Helical minibinder designs against a Thalassospira phage tail assembly protein

A phenylalanine in a helix near the target's C-terminus sits at the heart of this site, surrounded by hydrophobic side chains and flanked by loops rich in proline and charged residues. The target is a phage tail assembly protein from Thalassospira, possibly just one domain of it, and the binder is an 83-residue minibinder. All structures and effects on binding described here are computed, and none has been tested by experiment.

Target sequence: MKTSDDFNPEDIDLEGWVEPSDFGRKVQTLEYPLTVTVEDSSGKRTEEITHIEYRRPVGRDLDRLEKIEGTSKVFSATREFVHPLIFGDDRISLVKLGDLDAADSLRSMAIAFSFFPKPSRKTSAQ

Starting binder: SNFSSKRNEKIAYRARFMILAILVFIGAADGEDEEYIIEILEKIKYIAKKNPDLRPFFKEVLEEIKKINPDLKDVADAFKELV

Folding the sequences together gives this model.
Amino acid sequence: MKTSDDFNPEDIDLEGWVEPSDFGRKVQTLEYPLTVTVEDSSGKRTEEITHIEYRRPVGRDLDRLEKIEGTSKVFSATREFVHPLIFGDDRISLVKLGDLDAADSLRSMAIAFSFFPKPSRKTSAQ
Amino acid sequence: SNFSSKRNEKIAYRARFMILAILVFIGAADGEDEEYIIEILEKIKYIAKKNPDLRPFFKEVLEEIKKINPDLKDVADAFKELV
Repeated sequence: MKTSDDFNPEDIDLEGWVEPSDFGRKVQTLEYPLTVTVEDSSGKRTEEITHIEYRRPVGRDLDRLEKIEGTSKVFSATREFVHPLIFGDDRISLVKLGDLDAADSLRSMAIAFSFFPKPSRKTSAQ
Repeated sequence: SNFSSKRNEKIAYRARFMILAILVFIGAADGEDEEYIIEILEKIKYIAKKNPDLRPFFKEVLEEIKKINPDLKDVADAFKELV
């Protein structure tokens, strides 16, 4: 009977820092805003990014998921998986995504993986 | 569809692995007690045993926990010997 421990992703509470958006997208509120430098004809200024929106993965994104499988650099590979999911904000380059606070970076990764279907099979105690 | 159920199950286990890894990192950073950390690590270990290609990721999870919270070194080292 001991082997019937049930992995339940629904025990994972993302609601405190994630909100739903249009078309099944998800919006992360950053605990520590990401500072970017914007340069235009008026000169340089700093802007704060307080929210990141993620689109749902498509089939091509699943192909990139396999890169994580064979690398000892799991966090950088995961950021490479996450970055193309960022919706509507060109200011966030892959390098800039690496500048997120550690807590926000981990939450970003959790959000990206929350789009995948849960395992359909529960260990049956029956 | 059922035709691609093996790939879907593999993807689902990878996603669950990554979510659990992230939860243990958050728990380590928040200073959760060792019983909580051990419970999550046992679930990650179970997935890594069923999915050998995830074992290098499990080793990295253990190293990262020690960086986040050095007080978890003995816990992380104990799980490292089981991989």

That phenylalanine is target F113, which meets A15, M18 and I19 of the binder's first helix. The binder's third helix lies against the target stretch from I68 to F75. Each variant is compared with the parent sequence, meaning the best design up to that point.

Variant 1. R16->L, in the binder's first helix, is predicted to weaken binding. The arginine rests against P119 in the target's C-terminal loop, whereas the leucine variant has no reliably modeled pose. A shorter, uncharged side chain may be a poor substitute beside these polar loops. The parent sequence stays.

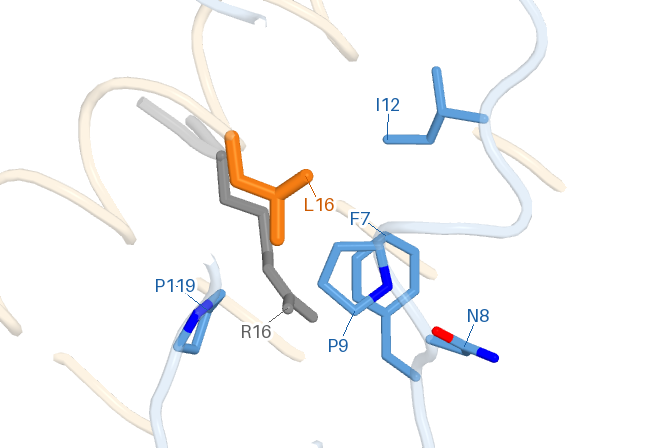
R16->L near target F7, P9, I12 and P119, with the old side chain in gray, the new one in orange and target residues in blue. These views use one predicted model apiece and draw its polar contacts as dashes; some don't hold up in repeat predictions, and the text doesn't count them.

Variant 2. With R16->I/K43->V, the binder is predicted to bind more weakly. Binder R16 again gives up its place against target P119, while K43, in the second helix, has no stable contact to lose. The new pose is uncertain. Variant 1 makes the missing arginine a plausible cause, but the two mutations cannot be separated, and neither is kept.

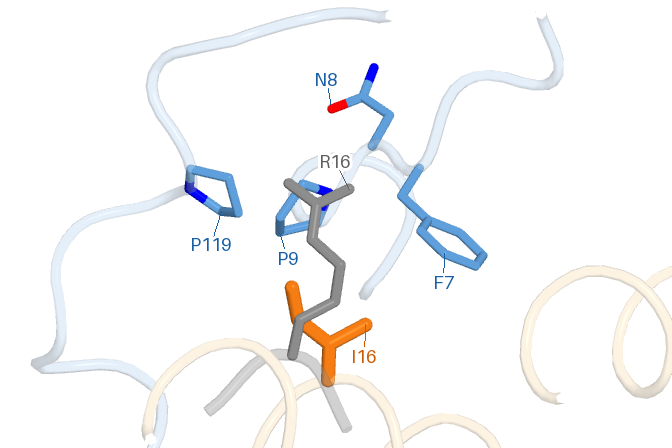
R16->I near target F7, N8, P9 and P119, with the variant laid onto the earlier design's pose.

Variant 3. I19->V, in the first helix, leaves predicted binding about the same. The isoleucine lies against target I12 and F113. Valine keeps a branched hydrophobic side chain, which may be enough here, although the model cannot place this variant with confidence. The parent sequence retains I19.

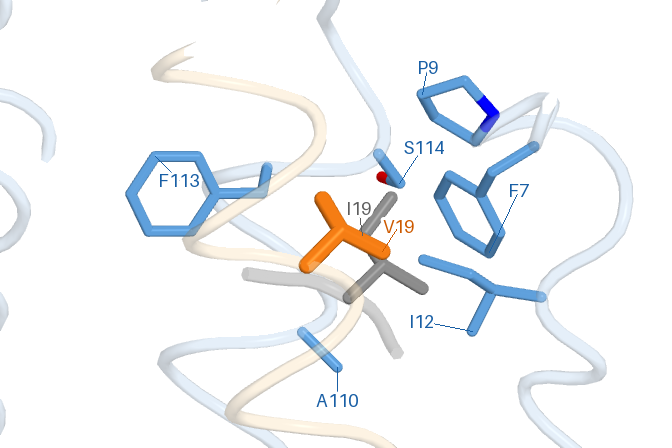
I19->V among target I12, A110, F113 and S114.

Variant 4. E9->D, early in the first helix, makes the binder neither more nor less likely to bind, by the model. The glutamate only grazes target P119, so shortening it while keeping its charge probably costs little. The variant's pose is doubtful, and it is not adopted.

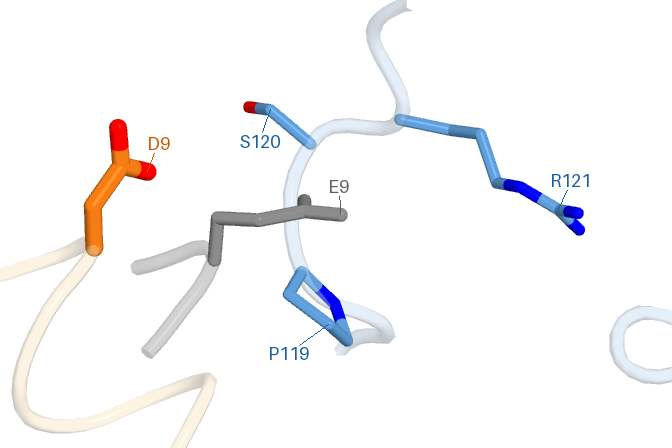
E9->D beside target P119, S120 and R121.

Variant 5. L23->M, in the first helix, is predicted to bind about as well as the parent sequence. Leucine and methionine both touch target I12, suggesting that either hydrophobic shape can serve. L23 remains.

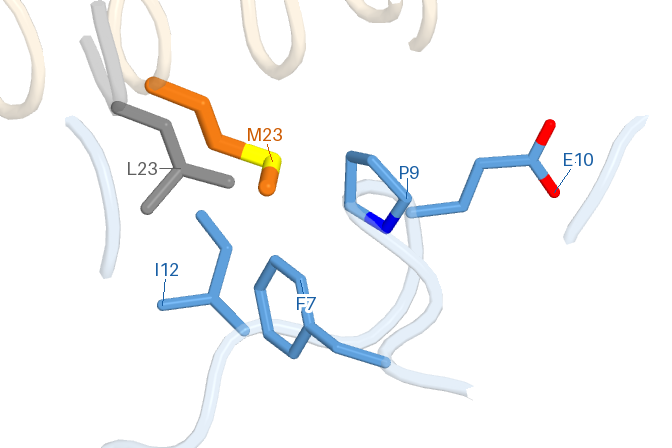
L23->M near target F7, P9 and I12.

Variant 6. K43->R, in the second helix, has no appreciable effect on predicted binding. The lysine has no lasting partner on the target, and arginine merely brushes target P9. The swap preserves the positive charge and adds little contact, and it is not carried forward.

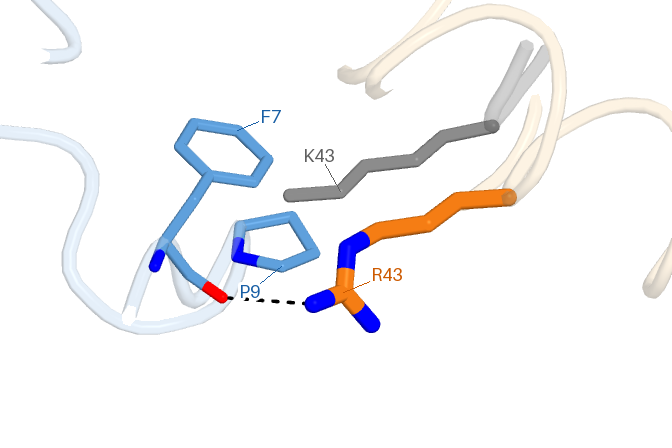
K43->R beside target F7 and P9.

Variant 7. I26->L, toward the end of the first helix, is predicted to strengthen binding. Isoleucine makes no consistent contact, but leucine settles against target W17, A103, L106 and R107. Binder I19 also picks up target S114. Moving the side-chain branch one carbon farther from the backbone seems to let the same bulk reach this largely hydrophobic patch. This variant becomes the parent sequence.

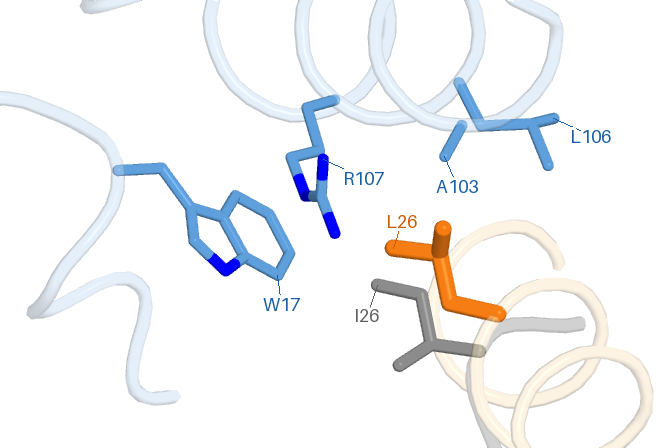
I26->L with target W17, A103, L106 and R107.

Variant 8. R16->Y, in the first helix, is predicted to bind far worse. In the current parent sequence, the arginine contacts target P119 and hydrogen-bonds to the backbone of target F116. Tyrosine yields no dependable pose. Since leucine and isoleucine variants also fare poorly, the position probably needs arginine's combination of reach, flexibility and charged hydrogen-bond donors. R16 stays.

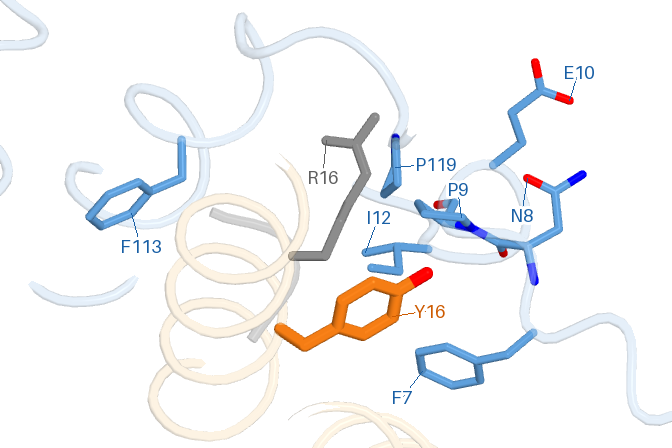
R16->Y near target P9, E10, I12, F113 and P119, with the variant laid onto the earlier design's pose.

Variant 9. For A12->F, in the first helix, predicted binding is essentially unchanged. Alanine touches only target P119, while the ring extends to target P9, E10, P117 and K118 as well. However, binder Y13 and R16 both lose their contact with that same P119. The gains and losses may cancel, and the parent sequence keeps alanine.

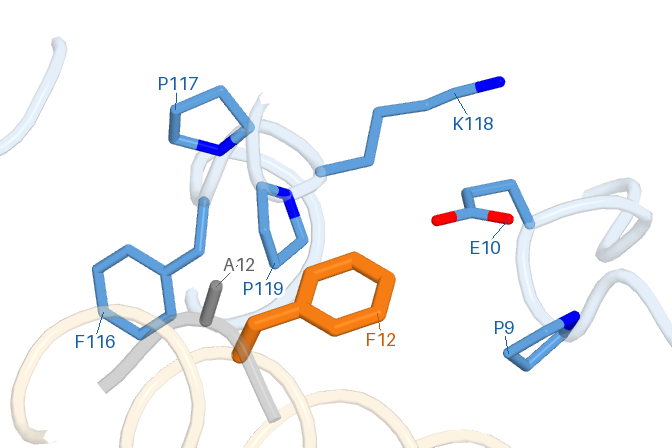
A12->F between target P9 and E10 and the loop from F116 to P119.

Variant 10. The charge reversal K43->E, in the second helix, is predicted to make the binder bind more tightly. Lysine by now lies against target F7. Glutamate keeps that contact, adds target P9 and forms a salt bridge with target R121. Binder Y46 also gains R121, and binder M18 gains target V74 and F75. Charge complementarity is the likely explanation, consistent with the lack of benefit from arginine here. E43 joins the parent sequence.

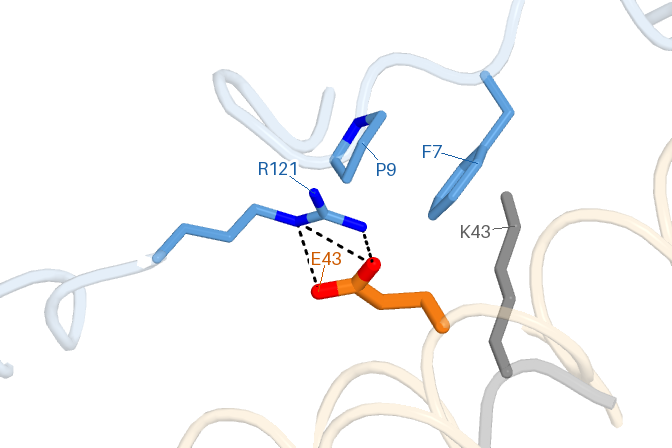
K43->E with target F7, P9 and R121.

Variant 11. F25->A, late in the first helix, is predicted to bind better. The phenylalanine leans on target L106, which alanine scarcely reaches, so the contacts do not explain the gain. Relief of crowding or alanine's preference for helices could contribute. The mutation is carried forward.

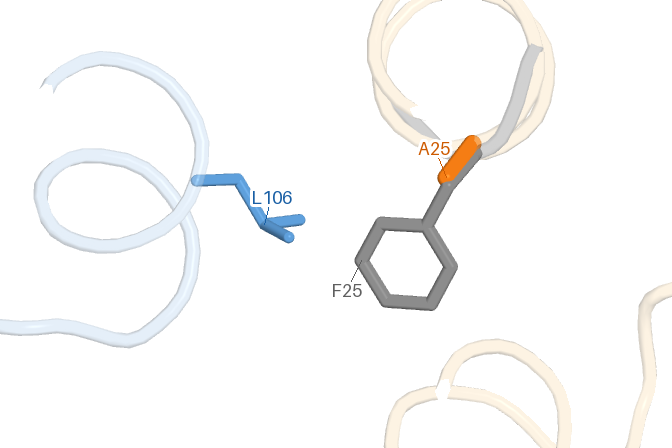
F25->A beside target L106.

Variant 12. Y13->F/L20->Q, both in the first helix, make the binder much less likely to bind, by the model. Binder Y13 lies against target P119 and hydrogen-bonds to the backbone of target S120, while binder L20 covers target F7 and I12. The variant has no trustworthy pose. Losing the tyrosine hydroxyl and placing an amide against a hydrophobic patch could each hurt, but their shares are unknown. Both mutations are dropped.

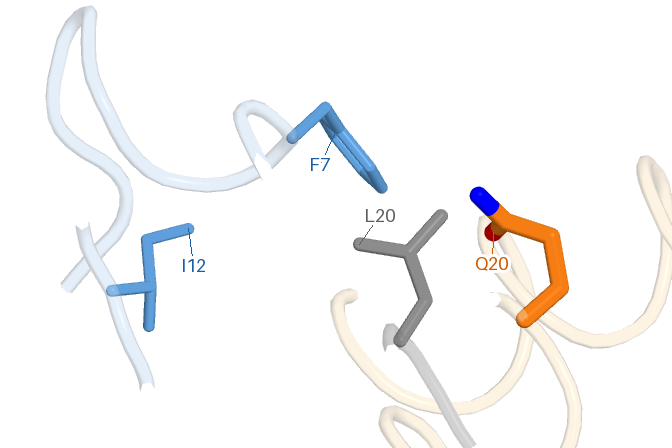
L20->Q beside target F7 and I12.

Variant 13. E64->Q/I68->L, in the third helix, leave predicted binding roughly level. Both original residues touch target F75, as do their replacements. The glutamine adds target V74 and a hydrogen bond to the backbone of target S72, and the leucine adds target L106, while binder M18 loses F75. The added contacts bring no net benefit, and the parent sequence is unchanged.

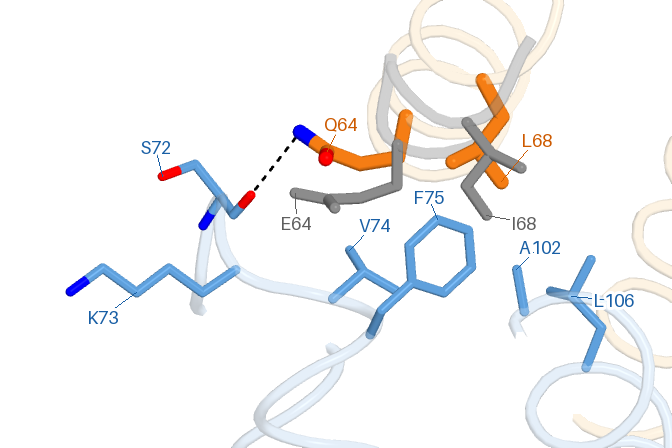
E64->Q/I68->L near target S72, V74, F75 and L106.

Variant 14. Y46->E, in the second helix, is predicted to weaken binding sharply. The tyrosine lies against target R121, but glutamate finds no steady partner despite its complementary charge. Binder R16 also loses target I12, K118 and its hydrogen bond to the backbone of target P9, though it still touches that proline. New contacts from binder E9 to target S120 and binder L23 to target I12 do not compensate. The aromatic face probably supports the arginine in a way a second carboxylate cannot. Y46 stays.

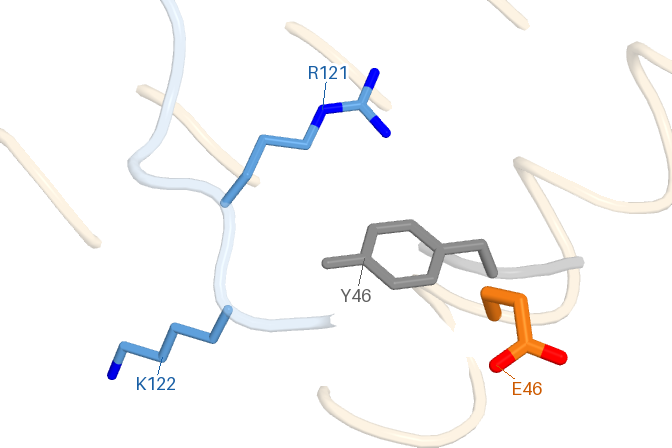
Y46->E near target R121 and K122.

Variant 15. With I19->G, in the first helix, the binder is predicted to bind much more weakly. Isoleucine fills the space among target I12, A110, F113 and S114, whereas glycine makes only glancing contact with F113. The pose shifts, giving binder I11, R14 and I22 new contacts but breaking the hydrogen bonds from binder Y13 and R16 to the backbone of target S120 and P9. Unlike valine, glycine likely leaves a substantial cavity and loosens the helix. It is not kept.

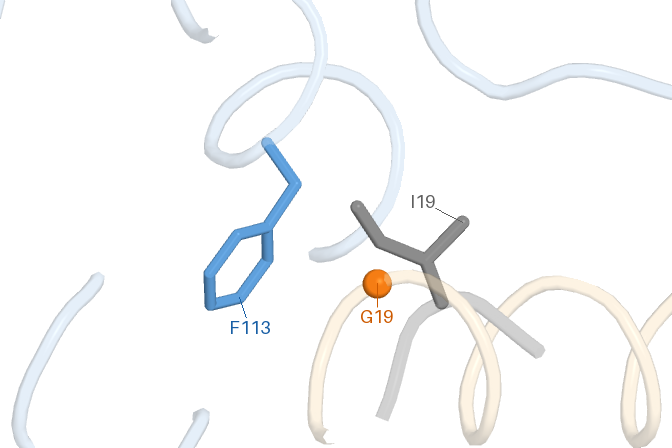
I19->G beside target F113, with the old binder laid onto the new pose.

Variant 16. M18->L, in the first helix, is predicted to bind worse. Methionine spans target V74, F75 and F113, and leucine retains only F113. Binder R16 also loses target K118. The longer, unbranched side chain seems better able to bridge these separate parts of the target, and M18 remains.

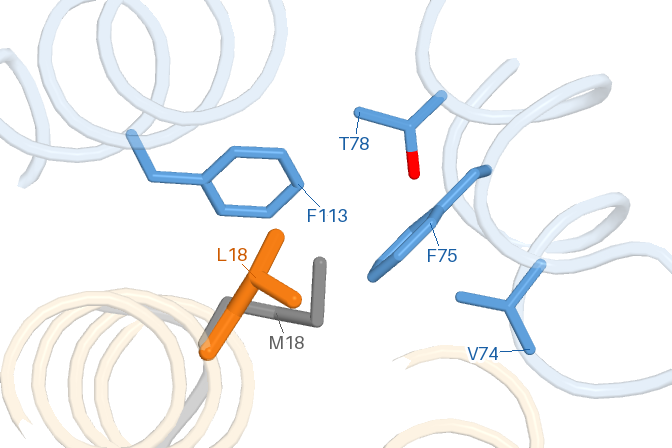
M18->L among target V74, F75 and F113.

Variant 17. Y13->M, in the first helix, greatly weakens predicted binding. Methionine preserves the contact with target P119 but not the hydrogen bond to the backbone of target S120. The binder shifts, and its R16 trades target I12, K118 and the hydrogen bond to P9 for a salt bridge with target E10. Together with variant 12, this suggests that the hydroxyl-bearing ring helps position the helix against the loop. The parent sequence keeps Y13.

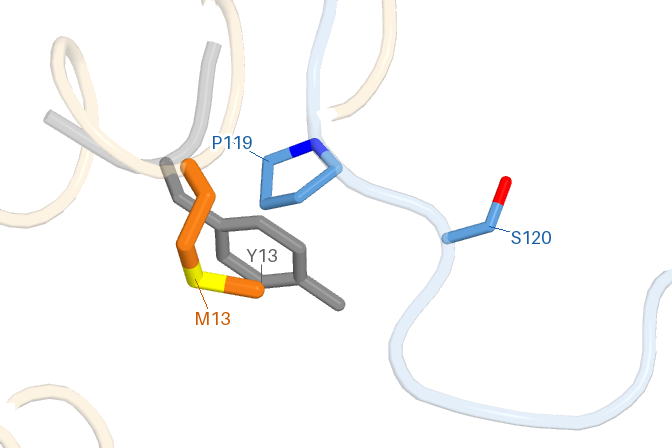
Y13->M beside target P119 and S120.

Variant 18. R14->K/I22->S, both in the first helix, are predicted to strengthen binding. Binder R14 has a salt bridge with target E69; lysine instead touches target L65 and hydrogen-bonds to the backbone of target L65, E66 and I68. Binder I22 contacts target L106, M109 and A110; serine keeps the latter two and hydrogen-bonds to the backbone of L106. Binder I11, M18 and A25 gain target L62, M109 and L106, respectively, while binder M18, I65 and I68 lose target F75. The lysine may cap a target helix, and the small serine may allow a closer approach, but neither can be credited alone. Both are kept.

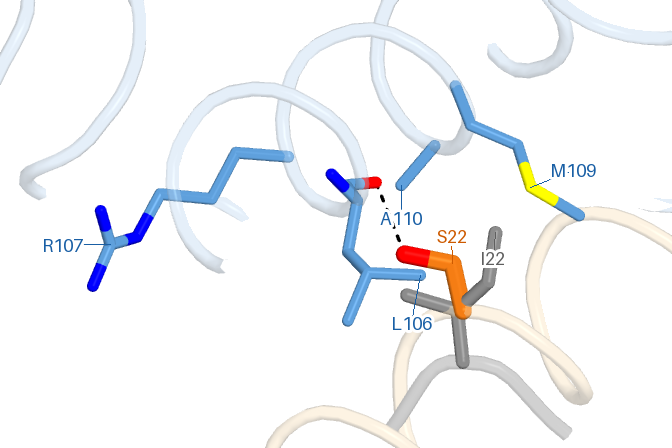
I22->S with target L106, R107, M109 and A110.

Variant 18 is the best design overall, carrying R14->K/I22->S/F25->A/I26->L/K43->E. It is predicted to bind far better than the starting binder, and its interface is modeled with confidence.

Final binder: SNFSSKRNEKIAYKARFMILASLVALGAADGEDEEYIIEILEEIKYIAKKNPDLRPFFKEVLEEIKKINPDLKDVADAFKELV

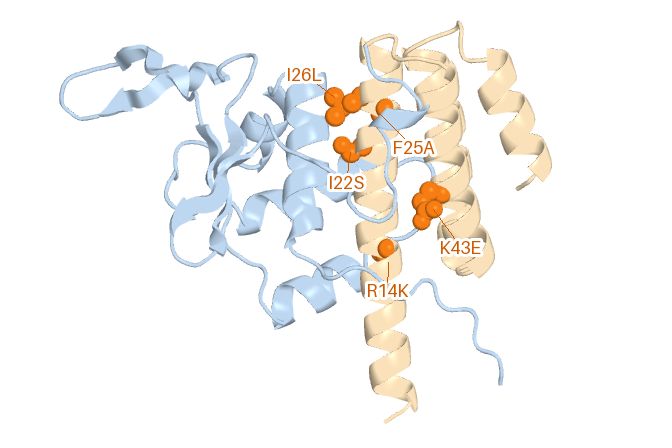
The final complex, with the target in pale blue, the binder in pale orange and side chains that differ from the start as orange spheres.

The predictions favor a binder whose first helix fits the hydrophobic surface around target F113. Binder position 18 suits a long, flexible methionine, position 19 a branched hydrophobic residue, and position 26 a leucine reaching target W17, A103 and L106. Alanine is preferred to phenylalanine at binder position 25. Lysine at 14 and serine at 22, both bonding to the target backbone, are favored as a pair.

Along the target's loops, the predictions favor keeping binder R16 and Y13 beside target P119, although the tyrosine's hydrogen bond is not seen in the final model. Target R121 is best met by a glutamate at binder position 43 together with a tyrosine at 46. The changes to avoid are replacing R16 with a hydrophobic or aromatic residue, exchanging Y13 for methionine or Y46 for glutamate, shortening M18 to leucine, and removing the side chain at 19. Extra contacts alone, as at binder positions 12, 64 and 68, bring no predicted gain.